# Antibody substitutions against a bacterial zinc ribbon protein

The target is a bacterial zinc ribbon domain-containing protein.

Target sequence: MSLLIEPVFSGPRKVLQQAHDILAAAHIASRLTLPKRTDSLLKVSREHADQARMLLARWNVPEGRVLSAVEAAFYFCPACHAALSDGALRCPACGAFVGDPHAL

Starting antibody Fv, numbered sequentially along each chain: VH: QVQLVQSGAEVKKPGASVKVSCKASGYTFDSNKVHWVRQAPGQGLEYMGWINLILDLTNYAQKFQGRVTMTRDTSISTVYMEVRRLRSDDTAVYYCATQDDYIDVWGQGTLVTVSS VL: DIVMTQSPSSLSASVGDRVTITCRASQNVDDLLHWYQHEPGKAPKLLIYAATKLQGGVTSRFSGSGSGTDFTLTISTLQPEDFATYYCLQDSIFPLTFGGGTKVDIK

Here is the predicted structure of the unmutated complex.
């Protein structure tokens, strides 16, 4: 049983639902998330992340974006690698500041 | 607002097939996906699978792989769900439902009775 | 498959009672949990979407709370038309899975 933690695609909900269906048809398990912002994330296991990125890249819809492994890394705490919730200022596992002090 | 109208009740023998229709009334389908759900007598709701009308893809829950086929006829705004090799435990009310952001519009249900 | 454990499976209540129904997911489904009301012979009706948001046209007696794995549907003041079966549904991870249902009967 693989954890579905690796974000591979971001976009509006309806675009994400289509990406979710593309991966489901290819038998790649994915988890659709729904943060309280305009963009949602599609997450897969790390084992399937590269395959998922390749399949979604062929789809190439302008309203959605395939997340590279480098971009996906920003969804994890740099200190302890715990997954970060949307908009978190502090890592829930270790307390490290993870907010953007220049964002506002 | 979209309404979904399903075909009428059916009585079938074991081993037969049934094909239930689900038609969007008043407008063409404007959602991207139609789901099928059933409820056997005295049981809860059981998810069967979906047909994605934009991508022309289907996906079925593992229990129904190989026995269920979902198709569409866009010229009449209708989707179909077929169950083959019917068994007595396929007796249920079958519902179609559309998804915009969430599953929100349901058909009235189609009773399929499988008896020898 | 994500297992949705819904409790209680049935309850008896009187008009005017406050009713709570819980649903627990076997994995994190974020806020992608929805609540439906179902009367036999009728189509299921969406009450609460995205865990907490009231569907248009649904009475504010219904409310939802929770995220992640633990979710609650609350009926603040039970009315005669609320005697039905209630289901949670997750649509985060295919296949979509329903809870086992909670039948709310008149006492």
């Amino acid at each position: 049983m693989s954890l579905l933690i690796e974000p591979v695609f971001s976009g509006p909900r309806k675009v994400l639902q289509q990406a979710h269906d593309i991966l489901a048809a290819a038998h790649i398990a994915s988890r659709l998330t729904l943060p309280k912002r305009t963009d949602s994330l599609l997450k897969v296991s790390r084992e399937h992340a590269d395959q998922a990125r390749m399949l979604l890249a062929r789809w190439n819809v302008p309203e959605g974006r395939v997340l590279s492994a480098v971009e996906a890394a920003f969804y994890f705490c740099p200190a302890c690698h715990a997954a970060l919730s949307d908009g978190a200022l502090r890592c829930p596992a270790c307390g490290a500041f993870v907010g953007d002090p220049h964002a506002l | 607002q979209v309404q979904l109208v399903q075909s009428g009740a059916e009585v079938k023998k074991p081993g037969a097939s049934v094909k239930v229709s689900c038609k969007a009334s008043g407008y063409t389908f404007d959602s991207n996906k139609v789901h099928w759900v059933r409820q056997a007598p005295g049981q809860g709701l059981e998810y069967m699978g979906w047909i994605n009308l934009i991508l022309d893809l289907t996906n079925y829950a593992q229990k129904f792989q190989g026995r269920v086929t979902m198709t569409r006829d866009t010229s009449i705004s209708t989707v179909y769900m077929e169950v083959r090799r019917l068994r007595s435990d396929d007796t249920a009310v079958y519902y179609c439902a559309t998804q915009d952001d969430y599953i929100d519009v349901w058909g009235q249900g189609t009773l399929v009775t499988v008896s020898s | 498959d994500i297992v949705m454990t819904q409790s209680p499976s049935s309850l008896s209540a009187s008009v005017g009672d406050r009713v709570t129904i819980t649903c627990r997911a076997s994995q994190n489904v974020d806020d992608l949990l929805h609540w439906y009301q179902h009367e036999p012979g009728k189509a299921p009706k969406l009450l609460i979407y995205a865990a907490t948001k009231l569907q248009g046209g649904v009475t504010s007696r219904f409310s939802g709370s929770g995220s992640g794995t633990d979710f609650t549907l609350t009926i603040s003041t039970l009315q005669p038309e609320d005697f039905a079966t209630y289901y949670c549904l997750q649509d985060s991870i295919f296949p979509l899975t329903f809870g086992g249902g909670t039948k709310v009967d008149i006492k």

All structures and effects described here come from computational prediction rather than measurement.

## The light loops and CDR-H2

The first candidate combines light L32W and I93R. Light L32 rests against target L32, T33 and L34, and light I93 against target L4 and R31. With this pair, predicted binding weakens. The antibody cannot be placed reliably, perhaps because tryptophan crowds the site or arginine repels target R31.

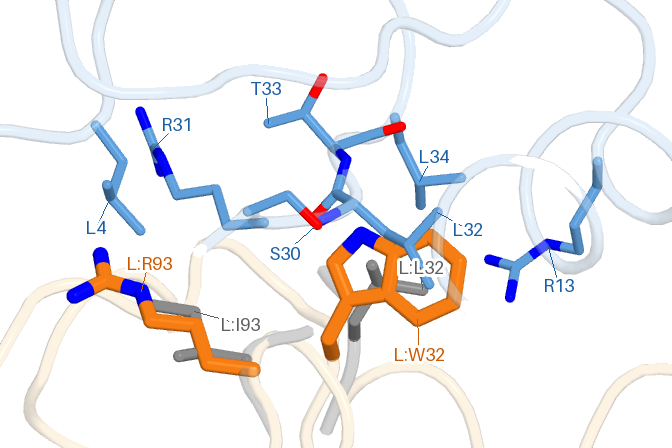
Light L32W and I93R near target L4 and R31 to L34, with old side chains gray, new ones orange and target residues blue. These views use one predicted model apiece and draw its polar contacts as dashes; the description keeps to bonds found in a majority of the models.

Heavy I54T changes a CDR-H2 residue lying against target Q18. Its predicted effect on the target is a wash. Threonine only grazes Q18, suggesting that the hydrophobic contact contributes little.

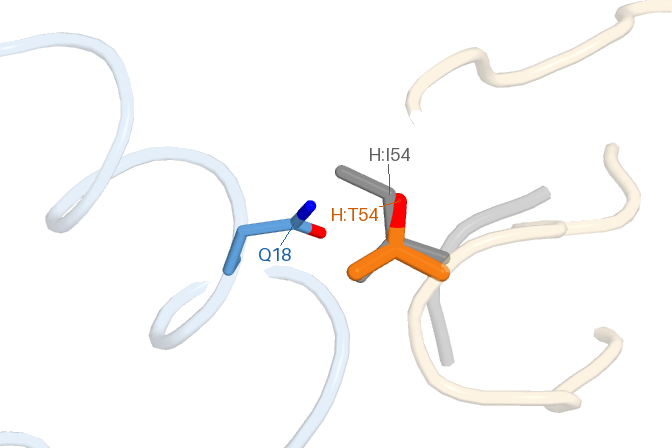
Heavy I54T beside target Q18.

Heavy T58I alters a position with no stable target contact. What it does to predicted binding is strengthen it, and this candidate becomes the template for further substitutions. Isoleucine merely brushes target A25, while heavy D101 gains a salt bridge to target K14. The benefit may be indirect; the local contacts do not explain it.

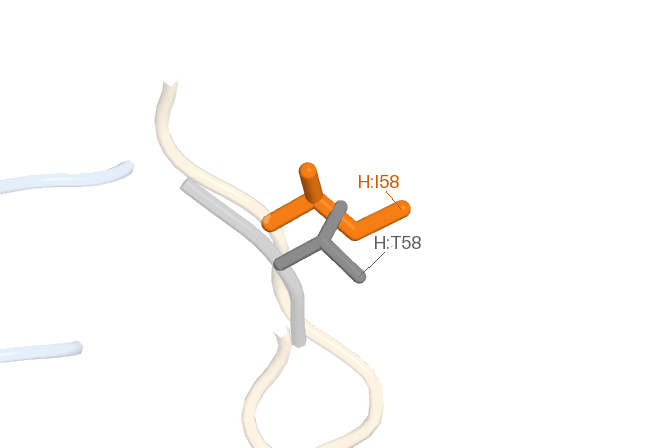
Heavy T58I, with no target residue close enough to draw.

## Around the target helix

Heavy N32E and K33F come together in CDR-H1, where N32 skims target Q18 and K33 forms a salt bridge with target D21. The variant is predicted to bind much less strongly. No dependable binding arrangement emerges. Phenylalanine cannot pair with D21 and glutamate adds negative charge nearby, so either could be responsible.

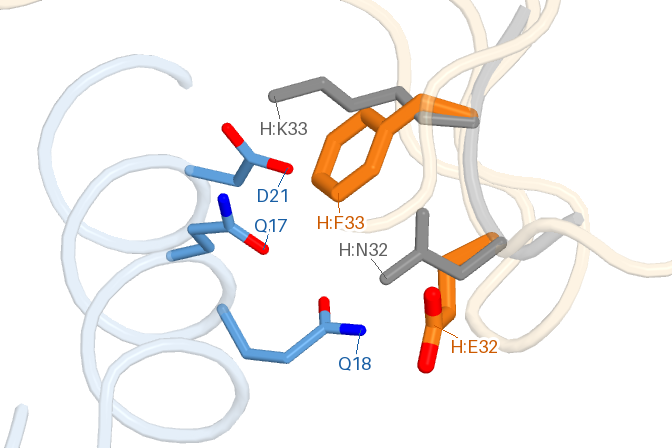
Heavy N32E and K33F, overlaid on the template's pose, near target Q17, Q18 and D21.

Light D91P replaces a CDR-L3 residue in faint contact with target H20 and L32. With proline, predicted binding holds steady, and the template stays. A slight contact with H20 remains, and the aspartate appears dispensable.

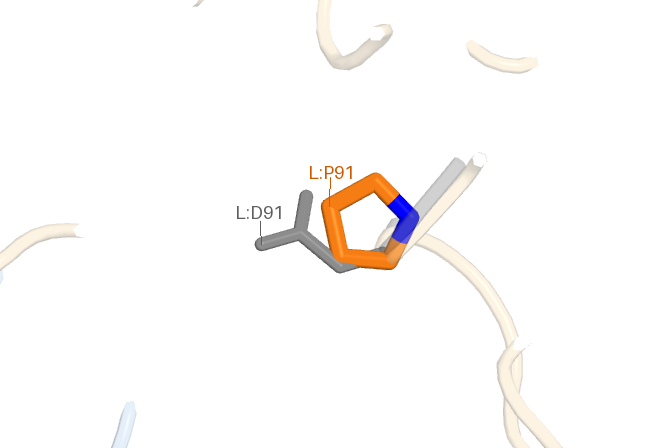
Light D91P, with no target residue close enough to draw.

The next candidate pairs heavy D101I with light L32E. In CDR-H3, D101 lies against target R13, pairs with K14 and hydrogen-bonds through its backbone to Q17; light L32 contacts target L32 and L34. The computed result is an impairment. Isoleucine keeps only the backbone bond, and glutamate trades hydrophobic contacts for a salt bridge to target R13, apparently too little compensation.

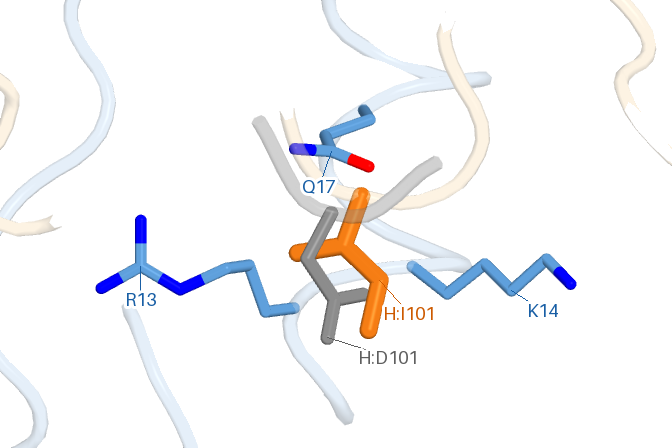
Heavy D101I near target R13, K14 and Q17.

Heavy W50R and light L32V replace a tryptophan against target D21 and the leucine against target L32 and L34. Together they are predicted to strengthen binding, and both enter the template. Arginine forms a salt bridge with D21 and a hydrogen bond to target H20, valine retains the L34 contact, and heavy K33 gains contacts with target Q17. A positive partner plausibly suits D21 better than an aromatic ring, though neither substitution is tested alone.

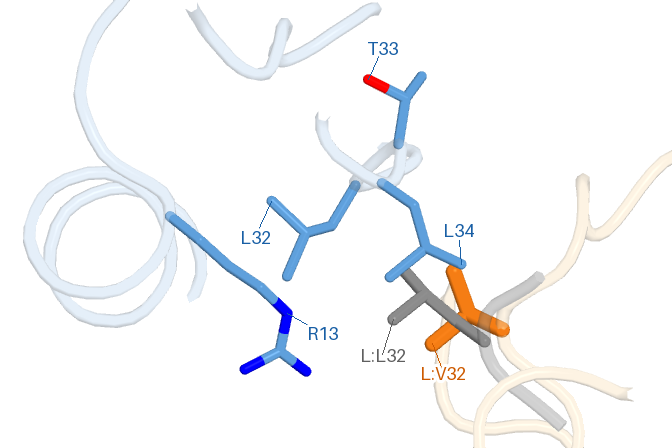
Light L32V near target R13, L32, T33 and L34.

## The edges of the interface

Heavy I54N, at the position against target Q18, comes with light T52D, at a CDR-L2 position lacking any lasting contact. The variant is predicted to bind more strongly and becomes the template. Asparagine only grazes Q18, but aspartate reaches target K36 for a salt bridge. Heavy D101 also pairs with target R13, and heavy Y102 meets target L34. The added charge pairing is a likely contributor.

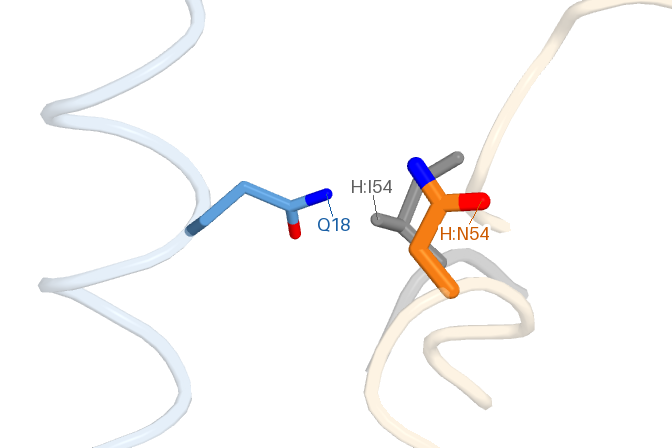
Heavy I54N beside target Q18.

Heavy S31D and N32D change one residue that is clear of the target and another that skims its Q18. With both, predicted binding is about level, and neither is kept. Heavy D100 gains a backbone hydrogen bond to target K14, but the new aspartates find no steady partners, which may explain their small effect.

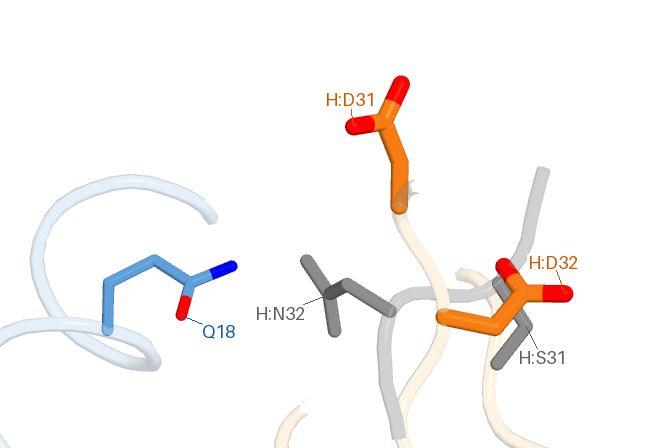
Heavy S31D and N32D near target Q18.

## Heavy loops along the helix

Heavy N32Q is combined with heavy N52S. N32 is marginal to target Q18, whereas N52 hydrogen-bonds to target Q18 and D21 and nestles against D21. The predicted outcome is a severe impairment. Glutamine makes no stable contact, serine keeps only the D21 hydrogen bond, and heavy L55 and N59 lose contacts with target I22 and A25. Serine may be too short to hold CDR-H2 across the helix.

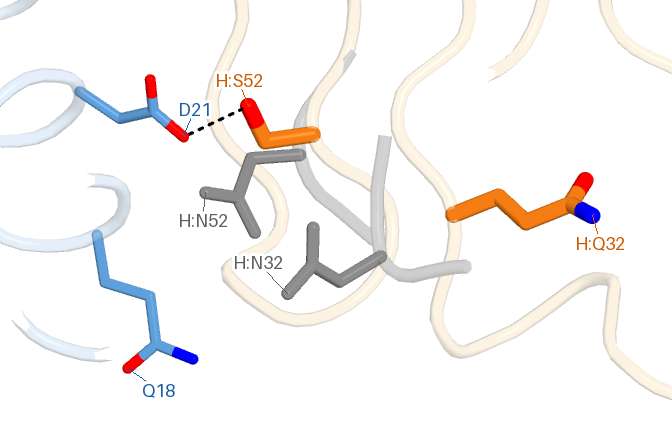
Heavy N32Q and N52S near target Q18 and D21.

Heavy D101G removes the side chain paired with target R13 and K14, while light D91T changes the residue brushing target H20 and L32. Together they sharply weaken predicted binding. Threonine keeps those faint contacts, but glycine retains only the backbone bond to target Q17, and heavy N59 loosens its hold on the helix. Since light 91 tolerates proline, the lost salt bridges are the likelier cause.

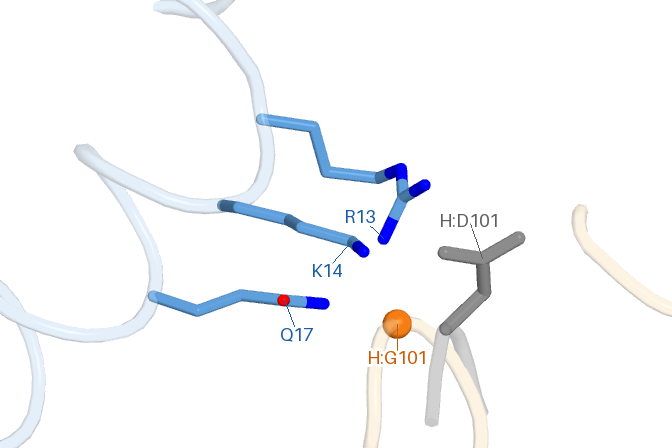
Heavy D101G near target R13, K14 and Q17.

Heavy R50Y and Y102R replace the arginine paired with target D21 and the tyrosine against target R13 and L34. This variant is expected to bind far less strongly. Y50 contacts and hydrogen-bonds to D21 without matching its charge, and R102 only grazes target Q17. Arginine may also be unwelcome near the target's positive R13.

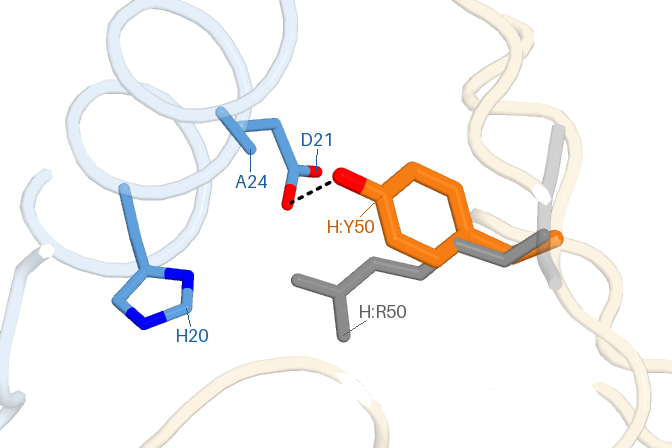
Heavy R50Y near target H20, D21 and A24.

## The target loop and neighbouring helices

Light V32Y enlarges the residue against target T33 and L34. With tyrosine, predicted binding weakens greatly. It contacts target L32 and T33, hydrogen-bonding to the T33 backbone, and light D30 and D31 reach target L34. However, heavy D101 loses target R13 and heavy Y102 loses L34. The ring seems to gain local contacts at the expense of CDR-H3.

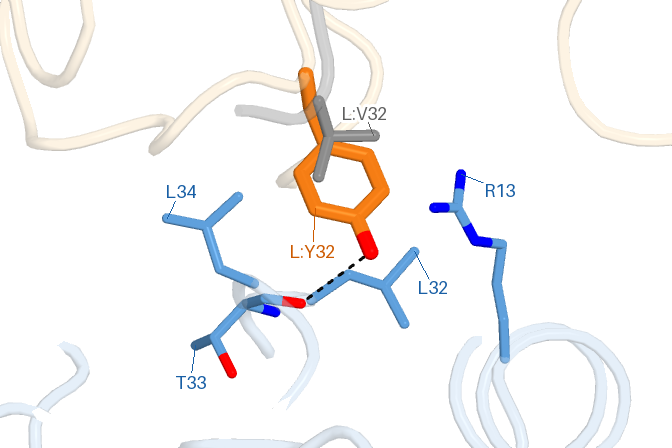
Light V32Y near target R13, L32, T33 and L34.

Heavy L55Q comes with heavy N59K. L55 sits against target Q18, I22 and W59; N59 contacts target A24 and A25 and hydrogen-bonds to the backbone of D21 and A25. The pair brings a major predicted impairment. The complex has no reliable arrangement, perhaps because glutamine suits the hydrophobic patch poorly and lysine cannot reproduce asparagine's close fit.

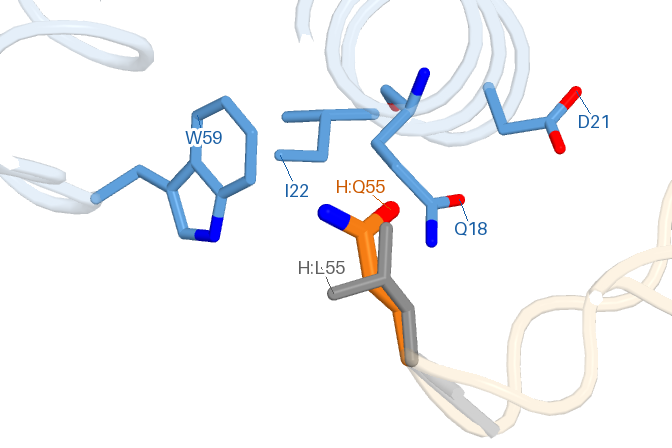
Heavy L55Q, overlaid on the template's pose, near target Q18, D21, I22 and W59.

Light V32T and I93S change the residues against target T33 and L34, and target L4 and R31, respectively. Their predicted effect is to weaken binding greatly. The antibody's placement becomes uncertain. Both substitutions put a hydroxyl beside a target leucine, where nonpolar contact probably matters.

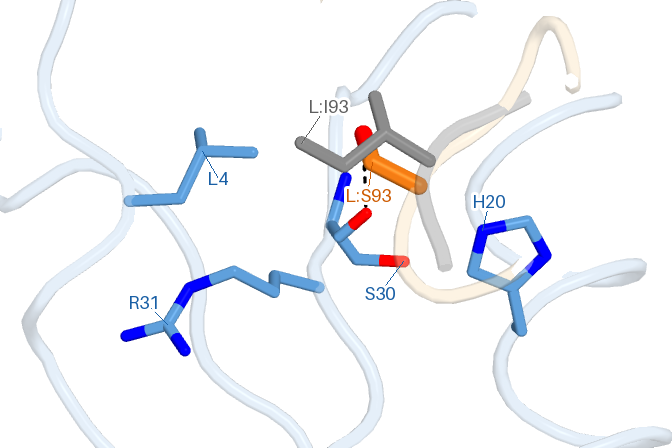
Light I93S near target L4, H20, S30 and R31.

## CDR-L2 and other peripheral contacts

Heavy N54K and light A50G alter residues that just reach target Q18 and L34, respectively. The variant is predicted to bind about as strongly, and the template stands. Lysine still skims Q18 and glycine has no steady contact, so both positions look permissive.

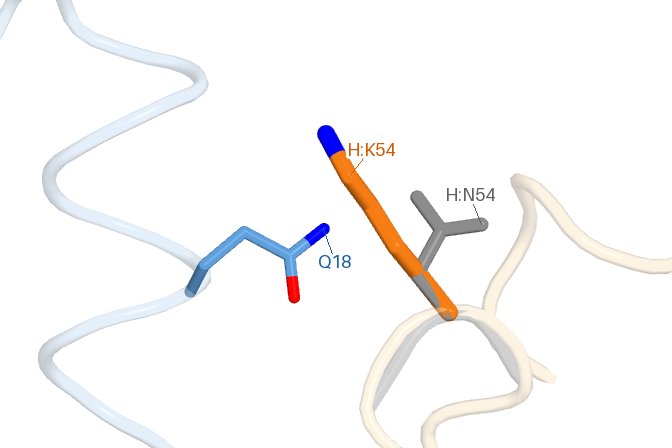
Heavy N54K beside target Q18.

Heavy D100G and light D52E change aspartates paired with target K14 and K36, respectively. With these, predicted binding is essentially unchanged, and they are not adopted. Glycine loses its salt bridge while glutamate preserves the one to K36. Heavy D101 may be partner enough for K14.

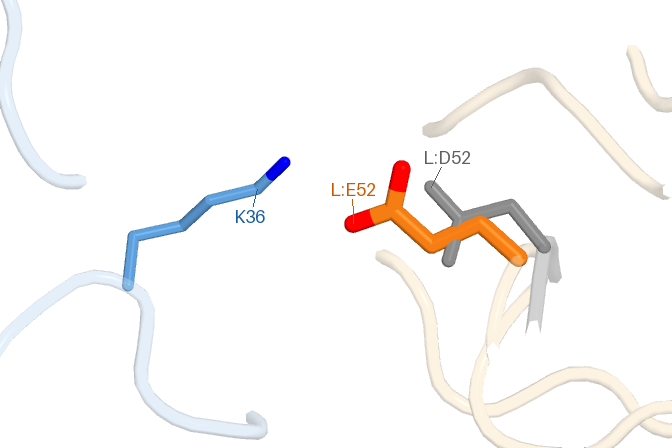
Light D52E beside target K36.

Light D52T and F94S replace the partner of target K36 and a ring resting on target A24. The modelled outcome is an impairment. Threonine loses K36, serine only brushes target H20, A24 and S30, and heavy L55 and N59 also shed contacts. Either the missing charge or the missing ring could account for this.

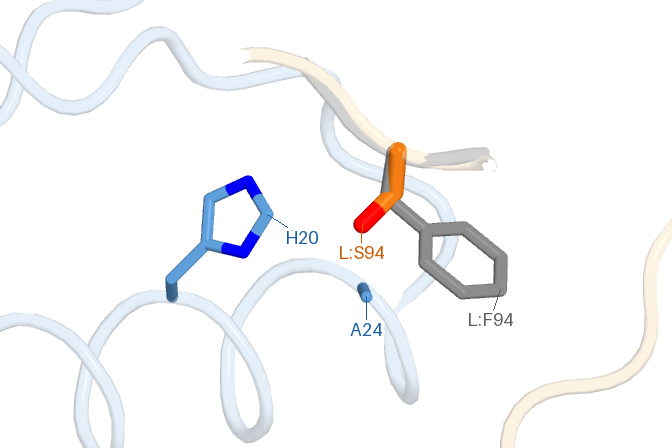
Light F94S near target H20 and A24.

## What the target wants

The best design carries heavy W50R, I54N and T58I with light L32V and T52D. It is predicted to bind far better than the starting antibody, with moderate confidence in the modelled interface.

Its sequence: VH: QVQLVQSGAEVKKPGASVKVSCKASGYTFDSNKVHWVRQAPGQGLEYMGRINLNLDLINYAQKFQGRVTMTRDTSISTVYMEVRRLRSDDTAVYYCATQDDYIDVWGQGTLVTVSS VL: DIVMTQSPSSLSASVGDRVTITCRASQNVDDVLHWYQHEPGKAPKLLIYAADKLQGGVTSRFSGSGSGTDFTLTISTLQPEDFATYYCLQDSIFPLTFGGGTKVDIK

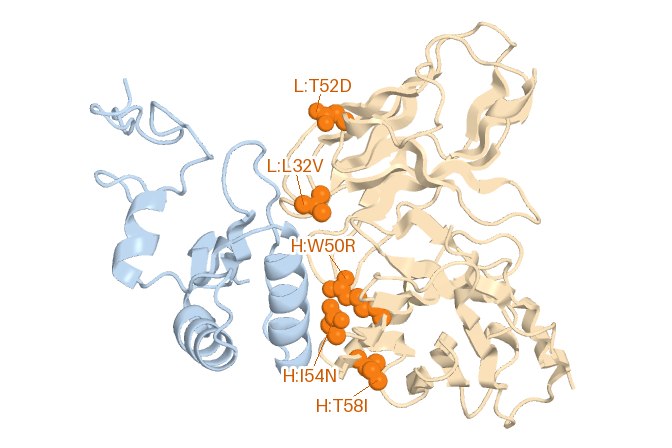
The final complex, with the target pale blue, the antibody pale orange and side chains changed from the start as orange spheres.

The predictions favor matched charges: positive heavy K33 and R50 at target D21, acidic heavy D101 at target R13 and K14, and aspartate or glutamate at light 52 for target K36. Light D30 pairs with target R31 and light S92 hydrogen-bonds to target H20 and L32, though neither is varied.

They also favor asparagines at heavy 52 and 59 for hydrogen bonds along the helix, and hydrophobic contact from heavy L55 at target I22 and W59, heavy Y102 and light V32 at target L34, light I93 at target L4, and light F94 at target A24. Much of this evidence comes from paired substitutions, so individual contributions remain uncertain. Isoleucine is preferred to threonine at heavy 58, while heavy 54 and 100 appear tolerant.

The changes to avoid, on these predictions, are an aromatic ring at light 32, polar or charged replacements at the hydrophobic contacts, and removal of the charges at heavy 33, 50 and 101.